# Designing a minibinder against a Burkholderia Hpt domain

The target was an Hpt domain-containing protein from Burkholderia latens: MFGALRRAARRSRQLVRYTFTLRVATLESPTALEVALANGDLDRIKVELHSMRGGFALAGEEAGRDTCAQAERTRADGDIDALAAGWRAMRASIEAALERVCGRAADGSRERT

The starting design was a 63-residue minibinder: SEDLFDELVEIIYEGAVVYGLSMDEVLERVTKIIKEEVEDPKEAAELIEELDDIAFFVFYNFA

The site was helical and rich in arginine. The binder's first helix lay along the target stretch from Arg6 to Val16. Its third helix covered a surface including target Val47, His50, Ser51, Gly54, Gly55, Ala57 and Leu58, bordered by charged Arg44, Glu48, Arg53 and Arg65.

All structures and outcomes here were computed, and none was confirmed by experiment. Each design was compared with its parent, the best design up to that point.

## 1. E10V and E50F

Binder Glu10, in the first helix, rested against target Ala8, Ala9 and Ser12, while Glu50, in the third, grazed Ala57 and Arg65. The design ranked lower. Phe50 packed against both its neighbours, but Val10 kept only Ser12, and the first helix lost contacts with target Ala9 and Arg13. That loosening may have mattered, though neither edit could be blamed alone.

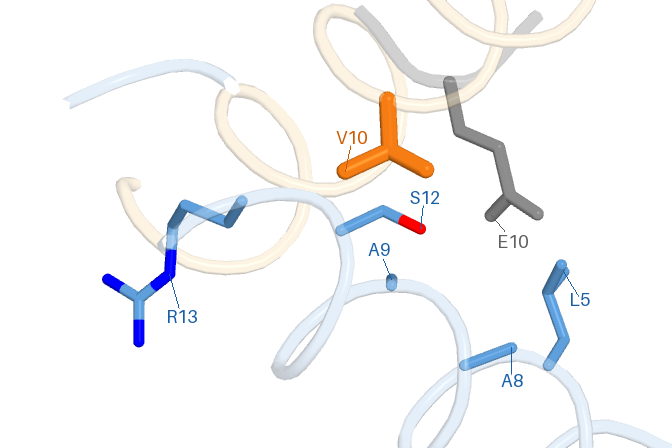
E10V near target Ala8, Ala9, Ser12 and Arg13, with the old side chain gray, the new one orange and target residues blue. Only one of the repeated predictions is pictured each time, with dashes for its possible hydrogen bonds; some don't hold up in repeat predictions, and the text doesn't count them.

## 2. E50L

This edit replaced only binder Glu50, beside target Ala57 and Arg65. The ranking hardly moved, so the parent stayed. Leucine packed against both residues, but the loss of binder Glu49's backbone hydrogen bond to Arg65 and of Asp6's contact with Ala9 may have offset the gain.

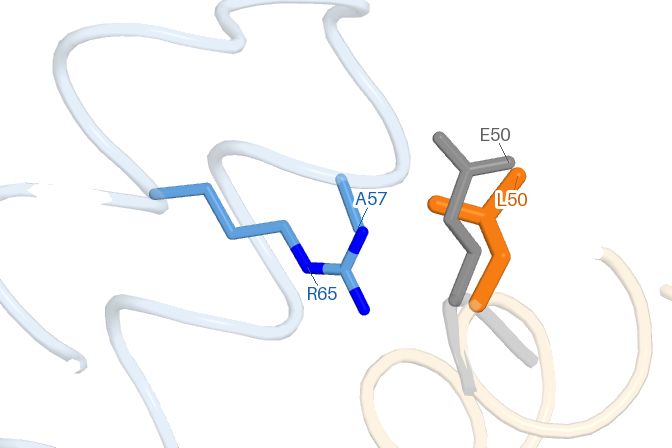
E50L beside target Ala57 and Arg65.

## 3. Y13F and E49D

Binder Tyr13, in the first helix, touched target Ser12, Leu15 and Val16, and Glu49, in the third, had a backbone hydrogen bond to Arg65. The predicted effect was positive, and this design became the parent. Asp49 kept the bond, while Phe13 packed against target Leu15 and Leu58. A ring without a hydroxyl may have suited those leucines, but the edits were never tested separately.

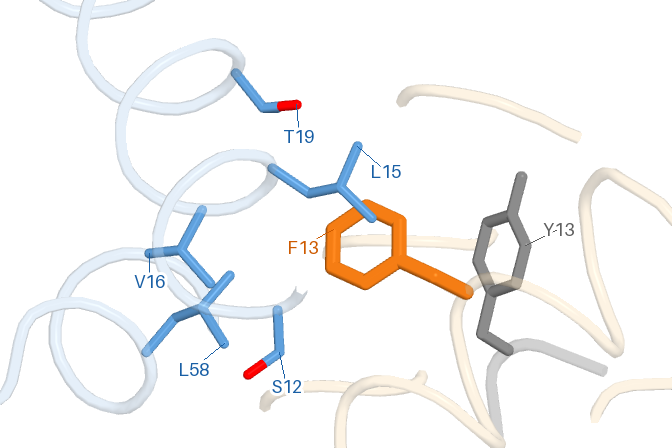
Y13F among target Ser12, Leu15, Val16 and Leu58.

## 4. V9Y

Binder Val9, in the first helix, leaned on target Leu58. Tyrosine was predicted to weaken binding. It kept Leu58, reached Arg13 and hydrogen-bonded to the backbone of Ser12, so the contacts did not explain the decline.

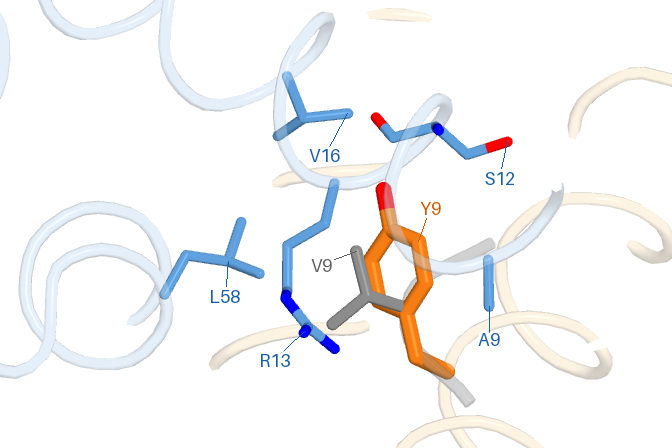
V9Y near target Ser12, Arg13 and Leu58.

## 5. E7D

Binder Glu7 only brushed target Arg6 and Ala9. Shortening it left the ranking about level. Asp7 made no lasting contact, and in a shifted pose binder Phe57 reached target Ala25. Position 7 apparently contributed little.

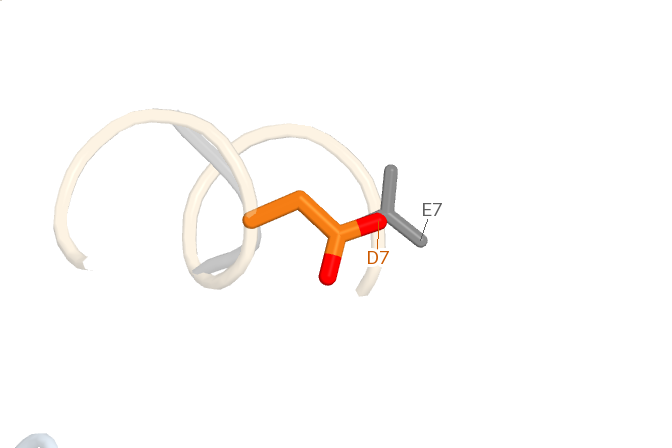
E7D, with the old binder laid onto the new pose and no target residue close enough to draw.

## 6. D53W

Binder Asp53, in the third helix, hydrogen-bonded to target His50 and formed salt bridges with target Arg53 and Arg65. With tryptophan, the design ranked far lower and could not be placed on the target with confidence. A bulky neutral ring probably could not replace a small carboxylate between positive charges.

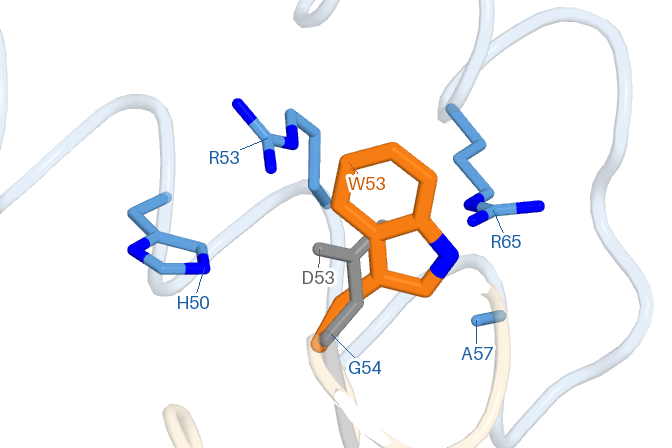
D53W laid onto the parent's pose, near target His50, Arg53 and Arg65.

## 7. E2Q

Near the binder's N-terminus, Glu2 formed a salt bridge with target Arg13. The predicted effect was negligible. The pose moved and Gln2 held no consistent contact, suggesting that this bridge was dispensable.

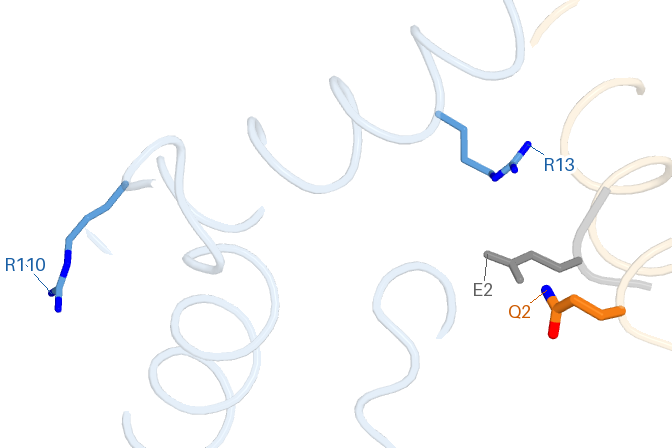
E2Q with target Arg13 and Arg110.

## 8. V9W

Binder Val9, against target Leu58, was now exchanged for tryptophan. This design ranked about level with the parent, which was retained. In an altered pose, Trp9 touched target Ser12, Arg13, Val16 and Leu58 and hydrogen-bonded to the backbone of Ala9. Since this larger ring was tolerated, size alone could not explain tyrosine's result.

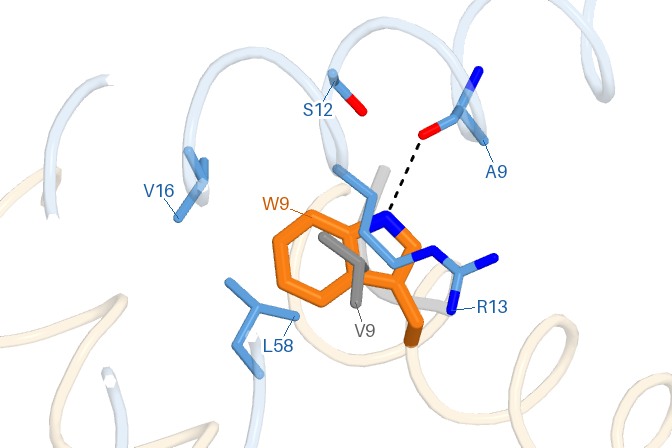
V9W among target Ala9, Ser12, Arg13, Val16 and Leu58.

## 9. F57W

Binder Phe57, in the third helix, sat against target Thr19, Phe20, Gly54, Gly55 and Leu58. The edit was predicted to weaken binding. Trp57 traded Thr19 for Ser51, the pose shifted, and binder Asn61 lost its hydrogen bond to Ser51. Glycines let a ring lie close to a helix, and the larger indole may have disturbed that fit.

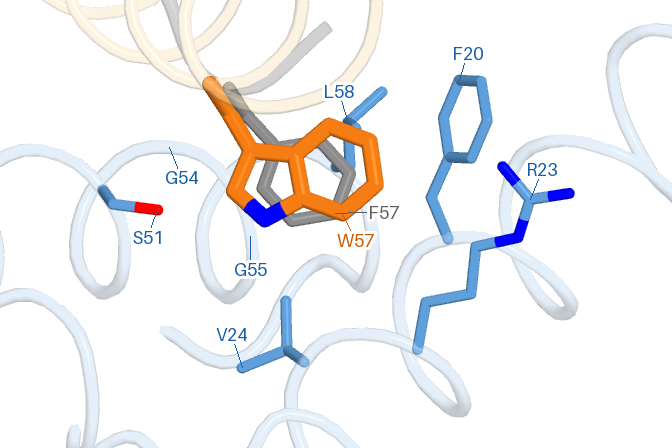
F57W near target Phe20, Ser51, Gly54, Gly55 and Leu58.

## 10. E14D and D53E

Binder Glu14 had no regular partner on the target, whereas Asp53 engaged target His50, Arg53 and Arg65. Together the edits ranked lower. Asp14 remained free, and Glu53 kept the salt bridges but lost the His50 hydrogen bond. The pose also moved, bringing binder Phe57 and Asn61 against target Ala25. Glutamate may have been too long, although E14D could have contributed.

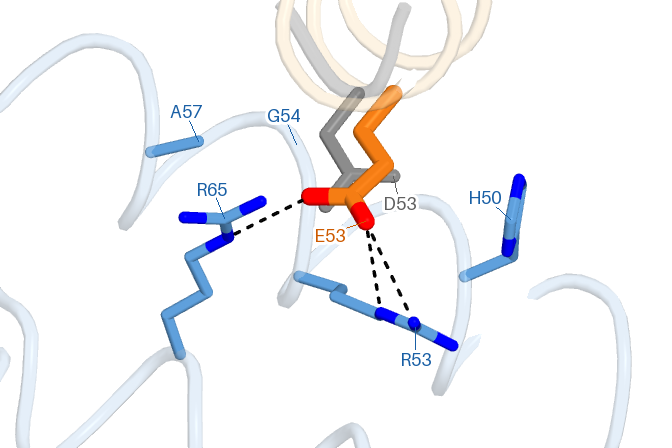
D53E near target His50, Arg53 and Arg65.

## 11. E50L

In the parent carrying Y13F and E49D, binder Glu50 packed against target Arg65. Here leucine was predicted to strengthen binding, and the design became the new parent. Leu50 added target Ala57, plausibly covering its methyl group along with the aliphatic stem of Arg65. Unlike in design 2, no contacts were lost elsewhere, which may explain why the same edit fared differently.

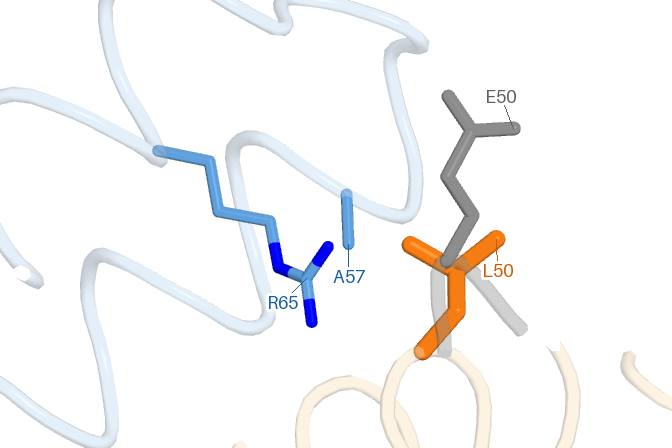
E50L with target Ala57 and Arg65.

## 12. Y60R

Binder Tyr60, in the third helix, hydrogen-bonded to target Arg44 and Glu48 and packed against Val47 and Ser51. The predicted effect was negative. Arg60 kept the packing, formed a salt bridge with Glu48 and hydrogen-bonded to Ser51, but it brought positive charge close to Arg44. A neutral hydroxyl, able to both donate and accept hydrogen bonds, probably suited this oppositely charged pair better.

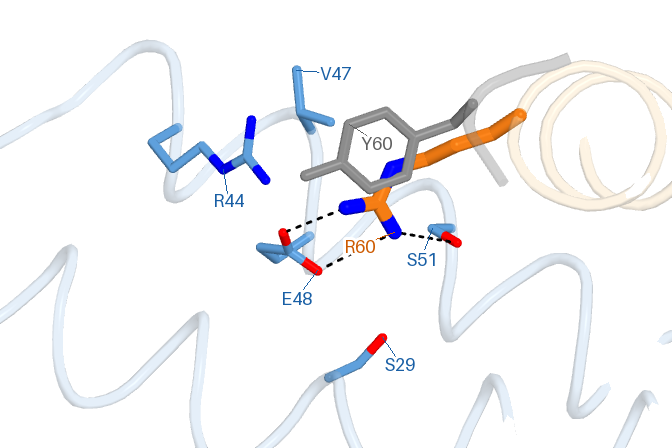
Y60R near target Arg44, Val47, Glu48 and Ser51.

## 13. D6E and Y60R

Binder Asp6 lightly touched target Arg11 and Gln14, while Tyr60 linked Arg44 and Glu48. The design ranked below its parent. Glu6 merely grazed target Arg13, and Arg60 again paired with Glu48 near Arg44, now without Val47. Binder Val9 also lost Leu58, and Asn61 its bond to Ser51. Given design 12, Y60R could have accounted for the decline.

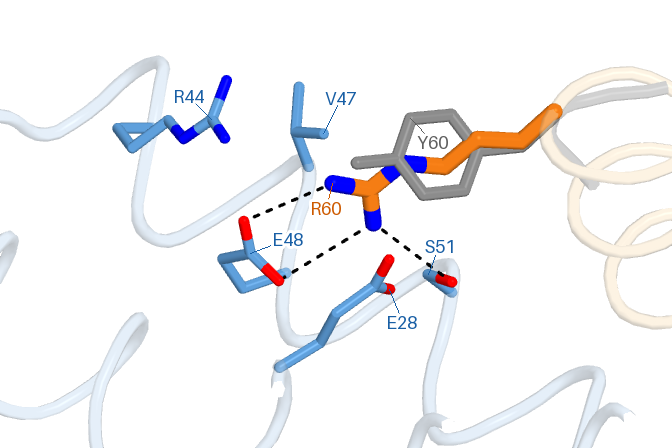
Y60R near target Arg44, Val47, Glu48 and Ser51, with the old binder laid onto the new pose.

## 14. F56M

The ring of binder Phe56, in the third helix, covered target Val47, His50 and Ser51. Methionine was predicted to weaken binding greatly. It retained only His50, and binder Asp53 lost its hydrogen bond to that histidine. The broad, rigid ring probably both filled this patch and steadied the neighbouring polar contact.

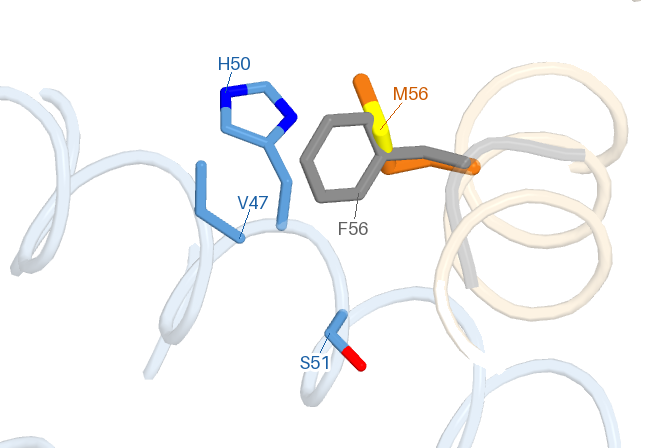
F56M against target Val47, His50 and Ser51.

## 15. L50Y

Binder Leu50 lay against target Ala57 and Arg65. Tyrosine ranked lower, despite keeping both and adding hydrogen bonds to target Glu62 and the backbone of Ala57. The contacts offered no clear explanation, though stripping water from these polar groups may have cost more than the bonds returned.

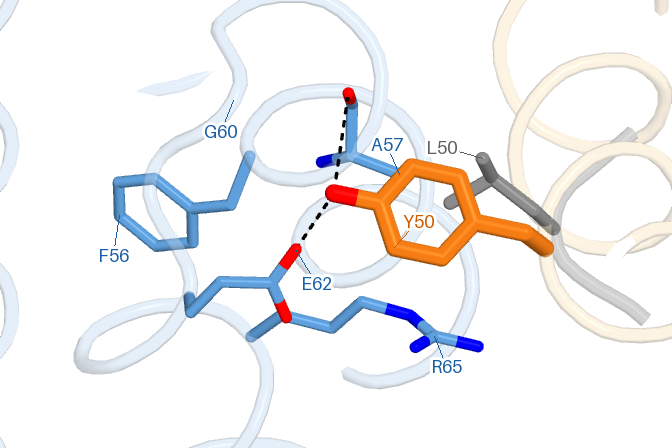
L50Y near target Ala57, Glu62 and Arg65.

## 16. D52S and Y60R

Binder Asp52 had only marginal contact with target His50, and Tyr60 bonded to Arg44 and Glu48. The predicted effect was negative. Ser52 had no stable target contact, while Arg60 paired with Glu48, lost Ser51 and sat near Arg44. Repulsion was again plausible, and the role of D52S remained unresolved.

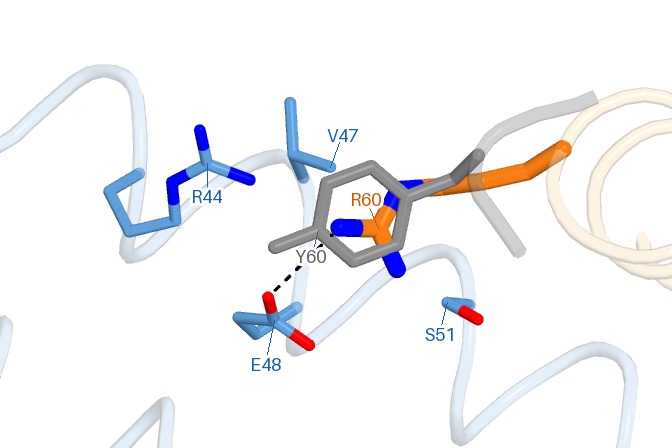
Y60R beside target Arg44, Val47, Glu48 and Ser51.

## What this target wants from a binder

The best design was design 11, which carried Y13F, E49D and E50L and ranked higher than the start, with a confidently predicted interface: SEDLFDELVEIIFEGAVVYGLSMDEVLERVTKIIKEEVEDPKEAAELIDLLDDIAFFVFYNFA

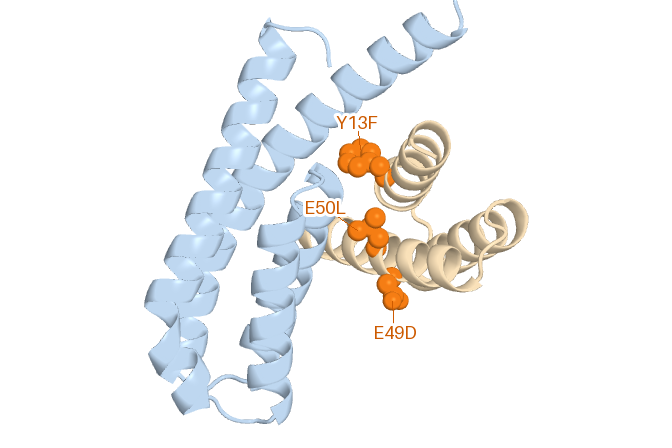
The final complex, with the target pale blue, the binder pale orange and side chains that differ from the start as orange spheres.

The binder's third helix carried most of the interface. There the predictions favored a short acid, Asp53, against target His50, Arg53 and Arg65, and a flat ring, Phe56, over target Val47, His50 and Ser51. Replacing these with tryptophan and methionine, respectively, caused the largest predicted losses. They also favored binder Phe57 over target Gly54 and Gly55, neutral Tyr60 between target Arg44 and Glu48, and, alongside Y13F and E49D, aliphatic Leu50 against target Ala57 and Arg65.

Binder Ile54, Asn61 and Phe62 also made contacts but were never varied. The first helix's partners changed between models, with binder Val9 and Phe13 ending against target Tyr18, and conservative edits at positions 2 and 7 mattered little.

Beyond preserving Asp53 and Phe56, the predictions favored avoiding tryptophan at binder position 57, arginine at 60, and tyrosine at 9 or 50, even where the new side chain offered extra hydrogen bonds or a salt bridge.